Mutational analysis of a minibinder against HisH

The binder covers a surface of HisH, a subunit of imidazole glycerol phosphate synthase, formed by two helices, neighbouring strands and the loops beside them. The surface mixes exposed hydrophobic side chains with charged and polar groups. The binder is a helical protein of 69 residues.

Target sequence: MIALVDYGGGNLKSVANAIHALGYEFKLTSSPEEILSAEAVILPGVGAAADTMAGLQSKGLDKAIKELVARDIPLLAICVGMQVLFDYTAEGDNTKCLGILKGDVKRLPEGLKIPQMGWNQLKQRVSHPIFEGIPDGIDFYFVHSYYASPADPGIIGATTDYGVDFCSLVISKRLIATQFHPEKSGSYGLKLYQNFFKMALGDKK

Starting binder sequence: NRKEEYRELKRRAEAGEIEIADYENYTILELIEDALEVFDSEEELEAFLDQTAKRHPEIVEEYREIEAQ

Predicted structure:
């Protein structure tokens, strides 16, 4: 069973559509018990980090996400969902986050349009099944004003340049997190979802 | 007409009935609609559409055809 986390934020439709287009079934849920019993979990991200943290905390999902990562249950976290995995974000007057991954989240540097909104290259930094069938340097869709700065460079799976060479994809065991929106990135974005589900589920659907 | 095709694409997506190629068209059109809320100038919007067209020309062509109707 695939769990799509509903913490009270909007914009779940594009992620749900990606899962359906690939032929997978999923459950939209805010239940810690259902998330901890899932074979794969998707933590989508829309809105402000503080609202995301409040939504997770109000449902006990903050504790559930920490536990699922500790159990190495496959997790895909997207955009603000990636950012809240870290210790703190500068967004919202230094919002405290989940502290699962060491590091902080910083505002993009002055000099370019903020938010970054558009297509930008993904430079792969490791060989990993998440990149199967995805050429190095192809574009993904970004929309964000903040970026994660991991304290451990060993979890950096990909980087993107936007005035800073920032971590655009994290790999930590079966936790995958992306700053970009693979559900809005066309066929290679869908390929990334497919690779995640193959890693989590094997050949079964 | 293109507007009716778009409504049917959206209806199929909501029913979970679209293939990957249909999903990509729907997603790109959705992104362009979202961009209309973020960009304050026609120049910035057109630059975004031009950037999108370099990678997804068919989606942007469909968008412009729908808008022209």
């Amino acid at each position: 069973m695939i769990a799509l986390v509903d913490y009270g934020g909007g914009n779940l439709k594009s992620v749900a559509n990606a899962i359906h287009a690939l032929g997978y079934e999923f459950k939209l849920t805010s239940s810690p018990e259902e998330i901890l019993s899932a074979e794969a979990v998707i933590l989508p991200g829309v809105g402000a980090a503080a609202d995301t943290m409040a939504g997770l905390q109000s449902k006990g999902l903050d504790k559930a996400i920490k536990e699922l990562v500790a159990r190495d249950i496959p997790l895909l976290a997207i955009c603000v969902g990636m950012q809240v995995l870290f210790d703190y974000t500068a967004e919202g007057d230094n919002t405290k986050c989940l502290g699962i991954l060491k590091g902080d989240v910083k505002r993009l540097p002055e000099g370019l349009k903020i938010p970054q909104m558009g297509w930008n290259q993904l430079k792969q930094r490791v060989s990993h099944p998440i990149f199967e069938g995805i050429p190095d340097g192809i574009d993904f869709y970004f929309v964000h004003s903040y970026y994660a700065s991991p304290a451990d460079p060993g979890i950096i799976g990909a980087t993107t340049d936007y005035g800073v060479d920032f971590c655009s994809l994290v790999i930590s065991k079966r936790l995958i997190a992306t700053q970009f929106h693979p559900e809005k990135s066309g066929s290679y974005g869908l390929k990334l979802y497919q690779n995640f589900f193959k890693m989590a589920l094997g050949d079964k659907k | 007409n293109r507007k009716e095709e778009y409504r049917e694409l959206k209806r199929r997506a909501e029913a979970g009935e679209i293939e990957i190629a249909d999903y990509e068209n729907y997603t790109i059109l959705e992104l362009i609609e979202d961009a209309l809320e973020v960009f304050d100038s026609e120049e910035e919007l057109e630059a975004f559409l031009d950037q999108t067209a370099k990678r997804h020309p068919e989606i942007v062509e469909e968008y412009r055809e729908i808008e022209a109707q």

All structures and binding effects here are computed estimates, not measurements. Each trial mutates the current lead, which is initially the starting binder.

Trial 1. The Y23K/R55N variant is predicted to bind worse and is dropped. In the binder's second helix, Tyr23 rests against target Asn17, Ala18, Ala21 and Leu190 and hydrogen-bonds to the Glu183 backbone. In its third helix, Arg55 forms a salt bridge with target Asp139. The variant cannot be placed reliably on the target. Losing either the aromatic ring or the charge pair could be responsible.

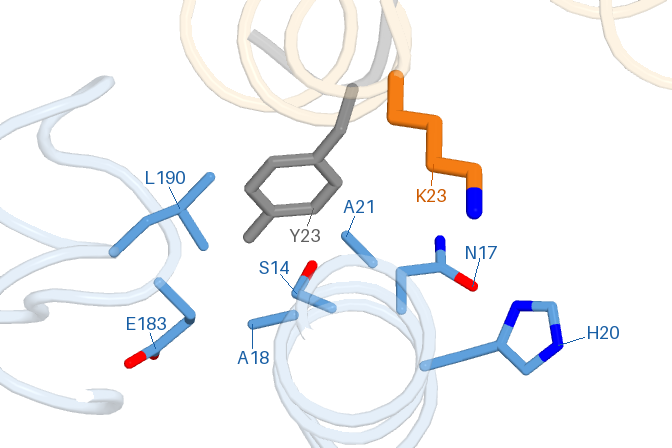
Y23K, with the old side chain in gray, the new one in orange, and target residues including Asn17, Ala18, Ala21, Glu183 and Leu190 in blue. Throughout, dashed lines are the polar contacts of just the one model drawn; the text goes by what most predictions agree on, which may be fewer bonds.

Trial 2. F39I makes no appreciable difference to predicted binding, and Phe39 stays. Both side chains lie against target Met117 from a binder loop, which suggests that this contact does not need an aromatic ring.

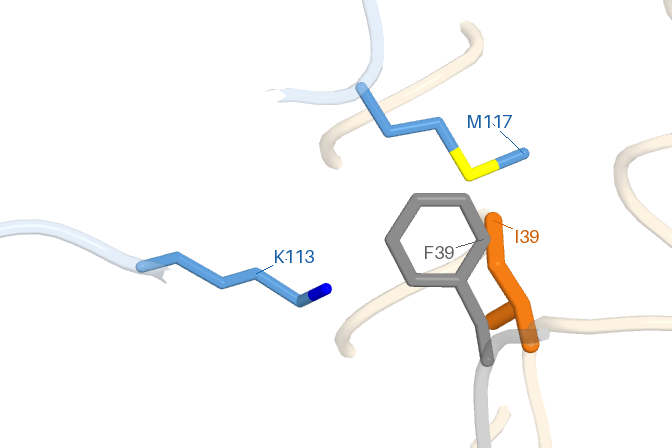
F39I with target Lys113 and Met117.

Trial 3. It seems from the prediction that the I18L variant binds more strongly, and it becomes the current lead. In a binder loop, Ile18 grazes target Ala21, while leucine grazes both Ala21 and Asn17. Binder Thr27 also loses its packing against target Lys184. These marginal changes do not explain the gain.

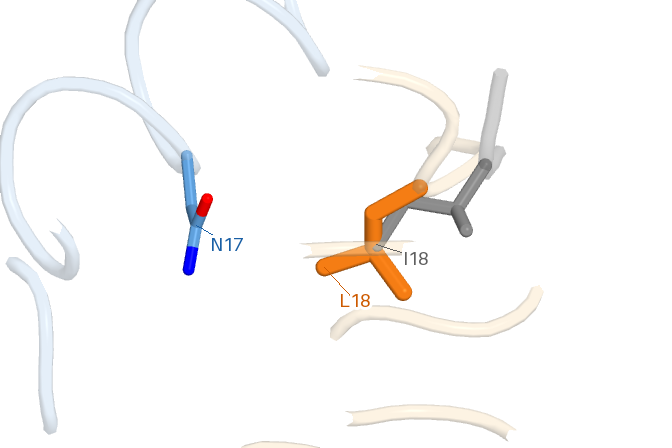
I18L with target Asn17.

Trial 4. After E24Q/E30R, the binder is expected to hold the target more loosely than the current lead does, so neither mutation is kept. In the second helix, Glu24 lies against target Gly186 and hydrogen-bonds to the backbone and side chain of Ser187, while Glu30 only brushes target Ser14 and Lys184. The variant has no dependable bound position. Removing two negative charges and adding a positive one may be unfavorable near Lys184.

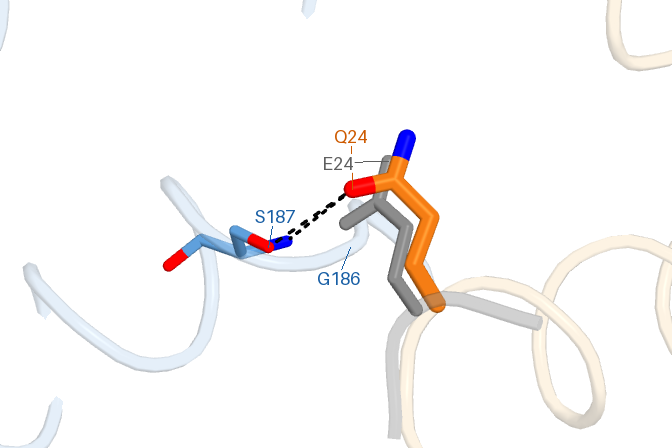
E24Q with target Gly186 and Ser187.

Trial 5. Once I20E/D34E is in the sequence, predicted affinity is higher, and both mutations are carried forward. In the second helix, Glu20 packs against target Leu190 as isoleucine did. Asp34 hardly reaches target Lys184, whereas the longer Glu34 forms a salt bridge with it. Binder Arg55 loses contact with target Trp119. The salt bridge is a plausible source of the gain, although neither mutation is tested alone.

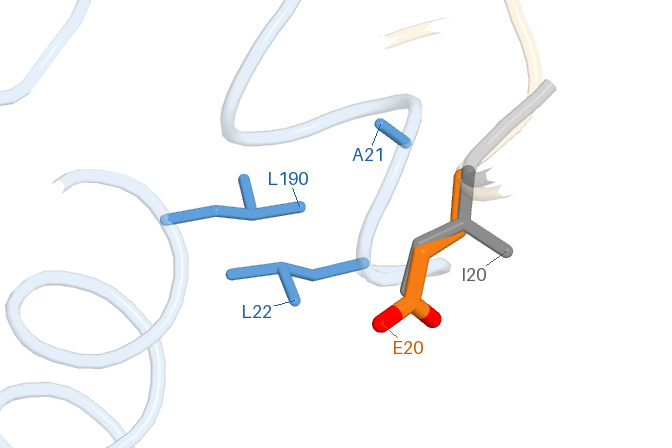
I20E with target Ala21, Leu22 and Leu190.

Trial 6. According to the prediction, the E24Q variant binds worse than the current lead, and Glu24 is retained. Glutamine preserves both hydrogen bonds to target Ser187, and binder Arg55 regains contact with target Trp119. Since the two side chains are nearly the same size, the likely difference is charge: a carboxylate is a stronger hydrogen-bond acceptor than an amide.

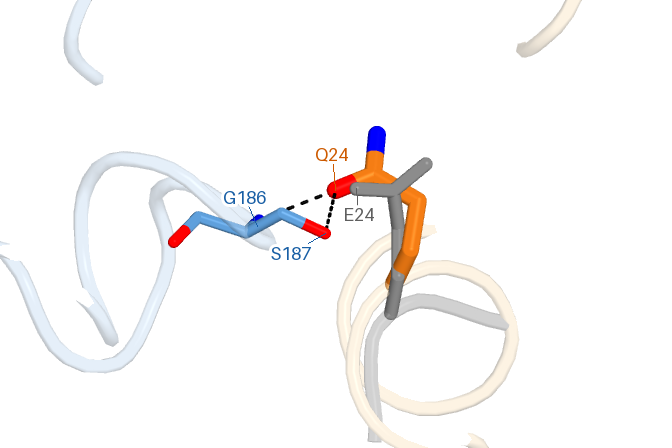
E24Q with target Gly186 and Ser187.

Trial 7. The E20P/T52V variant has weaker predicted binding and is set aside. Pro20 contacts target Ala21 in place of Leu190. In the third helix, Val52 still touches target Trp119 but lacks the hydroxyl through which threonine hydrogen-bonds to it. Binder Glu24 loses its bonds to target Ser187. New packing of binder Glu24, Thr27 and Phe39 against target Gly186, Lys184 and Lys113, respectively, apparently does not compensate.

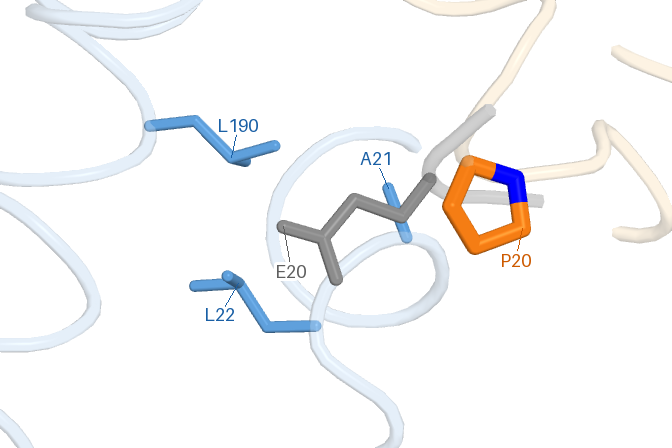
E20P with target Ala21, Leu22 and Leu190.

Trial 8. T52F/R55K makes predicted binding much weaker, and the current lead stands. Phe52 packs against target Trp119 without threonine's hydrogen bond. Lys55 forms a salt bridge with target Asp139 but gives up arginine's contact with Ile138. Binder Thr27 gains contact with target Lys184, while binder Ile28 and Glu44 lose target Trp119 and Lys113. The bulky ring may disturb the fit around the tryptophan, though the lysine could also contribute.

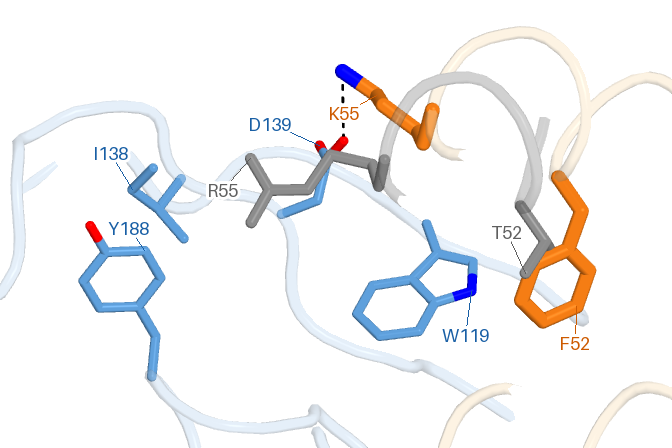
T52F/R55K with target Trp119, Ile138, Asp139 and Tyr188.

Trial 9. The T27R/T52L variant appears in the model to bind far less strongly than the current lead and is discarded. Binder Thr27, in the second helix, only skirts target Glu183 and Gly186, and no trustworthy complex emerges for the variant. Arginine brings bulk and positive charge near target Lys184, and leucine cannot replace the hydrogen bond of binder Thr52. Either could be costly.

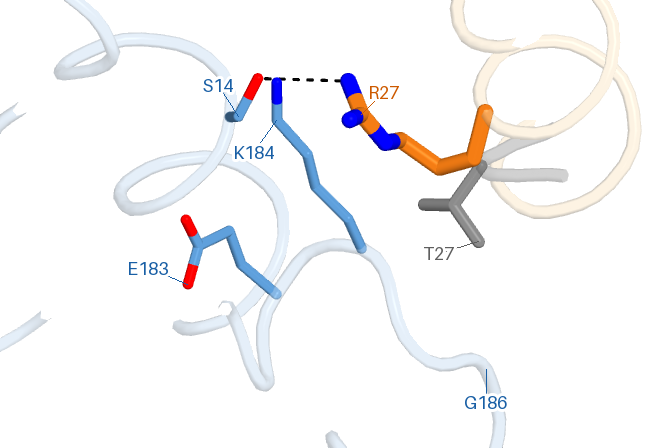
T27R with target Ser14, Glu183, Lys184 and Gly186.

Trial 10. After T27V/K54R, the binder is predicted to hold the target more tightly, making this the current lead. Val27 packs against target Lys184, where a methyl group in place of threonine's hydroxyl may suit the lysine's hydrocarbon stem. Position 54, in the third helix, makes no lasting target contact with either residue. Binder Glu24 gains packing on target Ser187, and binder Arg55 loses it on target Asp139. The contacts point to valine, but its effect is not isolated.

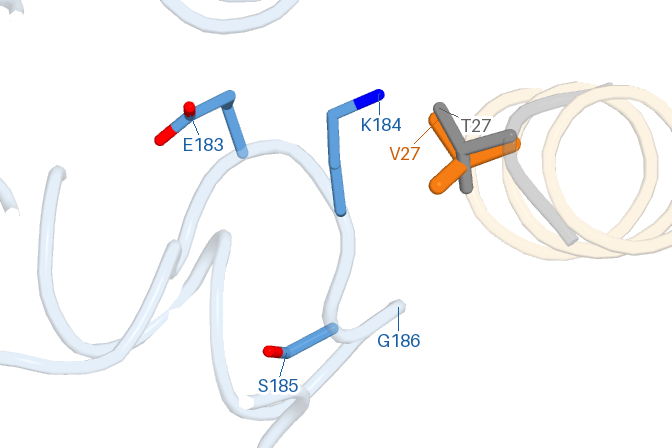
T27V with target Glu183, Lys184, Ser185 and Gly186.

Trial 11. With E24K in the sequence, computed affinity is much lower, and the mutation is rejected. Glu24 hydrogen-bonds to target Ser187 and packs against it, whereas the lysine variant finds no reliable binding position. Charge reversal is the probable cause, consistent with the smaller loss when glutamine neutralizes this position.

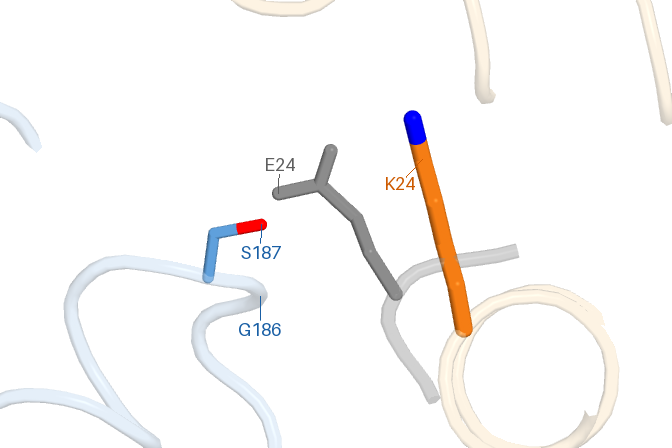
E24K with target Gly186 and Ser187.

Trial 12. The prediction has the N25R/H56F variant binding better than the current lead, which it replaces. Position 25, in the second helix, has no persistent target contact before or after. Neither does His56, in a binder loop, but Phe56 packs against target Trp119. Binder Glu24 adds contact with target Gly186, and binder Arg55 hydrogen-bonds to the target Asp139 backbone. A nonpolar ring covering the tryptophan is a reasonable explanation, though Arg25 may contribute.

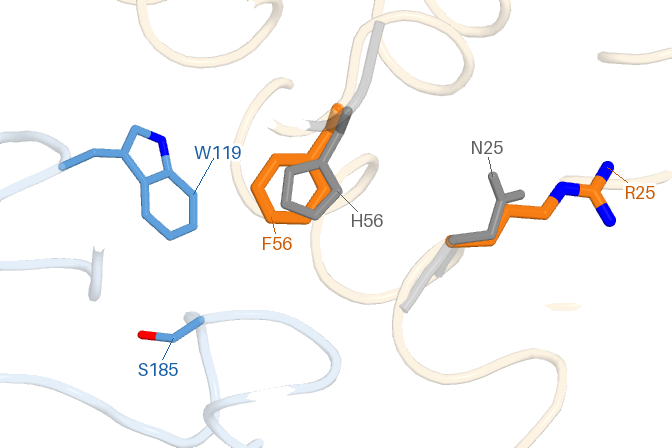
N25R/H56F with target Trp119 and Ser185.

Trial 13. The L18H/V38L variant is expected to bind worse and is not kept. Leu18 lightly touches target Asn17, His20 and Ala21, while histidine grazes only Ala21. At the end of the second helix, Leu38 packs against target Met117, which valine scarcely reaches. Added hydrophobic contact thus does not ensure a predicted gain, and the cause of the loss is unresolved.

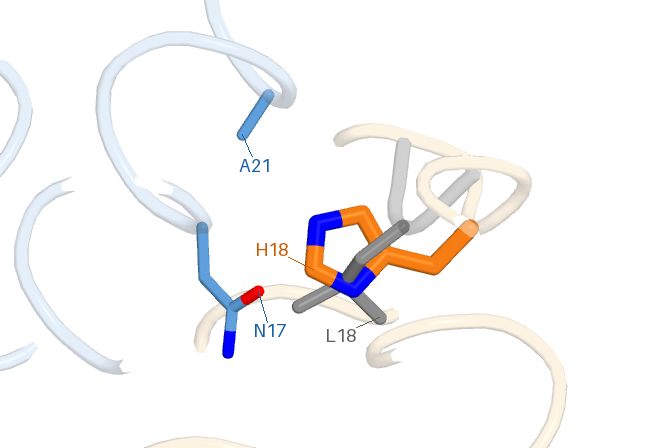
L18H with target Asn17 and Ala21.

Trial 14. E42D/Q51D leaves predicted binding about the same, so the current lead is unchanged. Both positions are in the third helix, and 42 has no stable target contact in either form. Gln51 packs against target Trp119 and hydrogen-bonds to its backbone, while the shorter aspartate only just reaches it. Binder Arg55 shifts its packing from target Ile138 to Asp139. The Gln51 contacts appear dispensable in this context.

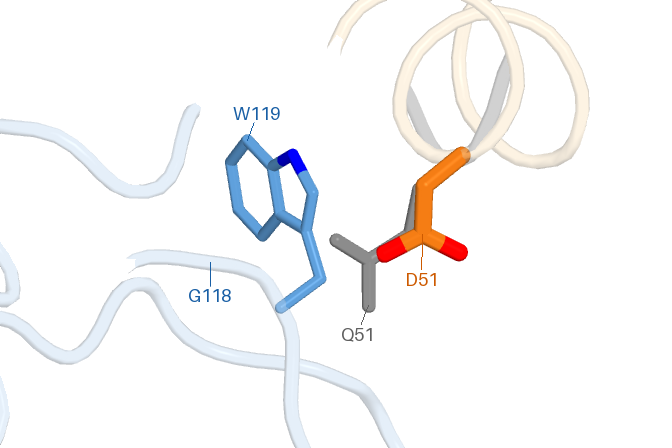
Q51D with target Gly118 and Trp119.

Trial 15. E20H/E24N weakens predicted binding and is not adopted. His20 keeps the contact with target Leu190 but loses Glu20's backbone-to-backbone hydrogen bond with target Ala21. Asn24 retains the packing on target Gly186 and Ser187 and both hydrogen bonds to the serine. The result again fits a preference for negative charge at 24, although the change at 20 may share the cost.

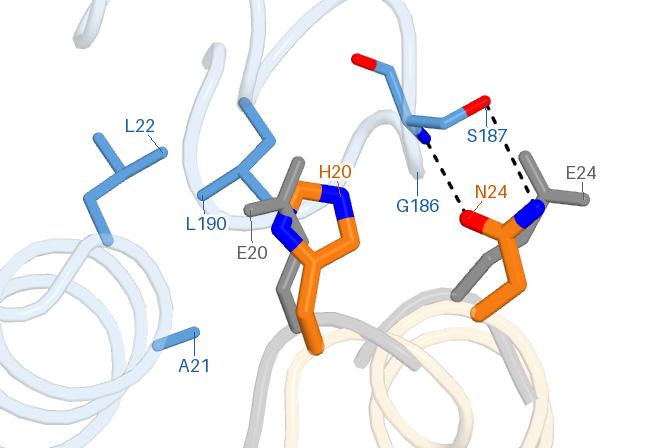
E20H/E24N with target Ala21, Leu22, Gly186, Ser187 and Leu190.

The best design overall comes from trial 12 and carries I18L/I20E/N25R/T27V/D34E/K54R/H56F. It is predicted to bind far better than the starting binder, with a confidently modelled interface.

Final binder sequence: NRKEEYRELKRRAEAGELEEADYERYVILELIEEALEVFDSEEELEAFLDQTARRFPEIVEEYREIEAQ

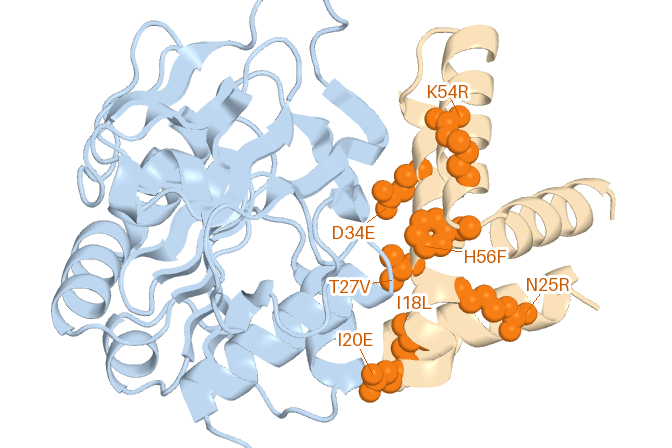
The final complex, with the target in pale blue, the binder in pale orange and side chains that differ from the start as orange spheres.

The predictions favor a binder with acidic and nonpolar groups along the target stretch from Glu183 to Leu190. The clearest preference is for glutamate at binder position 24, facing target Ser187. Binder Glu34 pairs with target Lys184 while Val27 packs against it. Binder Tyr23 and Glu20 cover target Ala21 and Leu190, and leucine is preferred to isoleucine at nearby position 18.

Around target Trp119, the favored arrangement combines hydrophobic binder residues Ile28, Leu31 and Phe56 with a small hydrogen-bonding Thr52. Binder Arg55 reaches target Ile138 and Asp139, and binder Phe48, never varied, covers target Gly118 and Tyr141. Binder positions 39 and 51 appear more tolerant.

The predictions argue most directly against neutralizing or reversing the charge of binder Glu24. They also disfavor nonpolar replacements for Thr52, proline or histidine at 20, and positive charges at 23, 27 or 30, although this evidence comes only from paired mutations.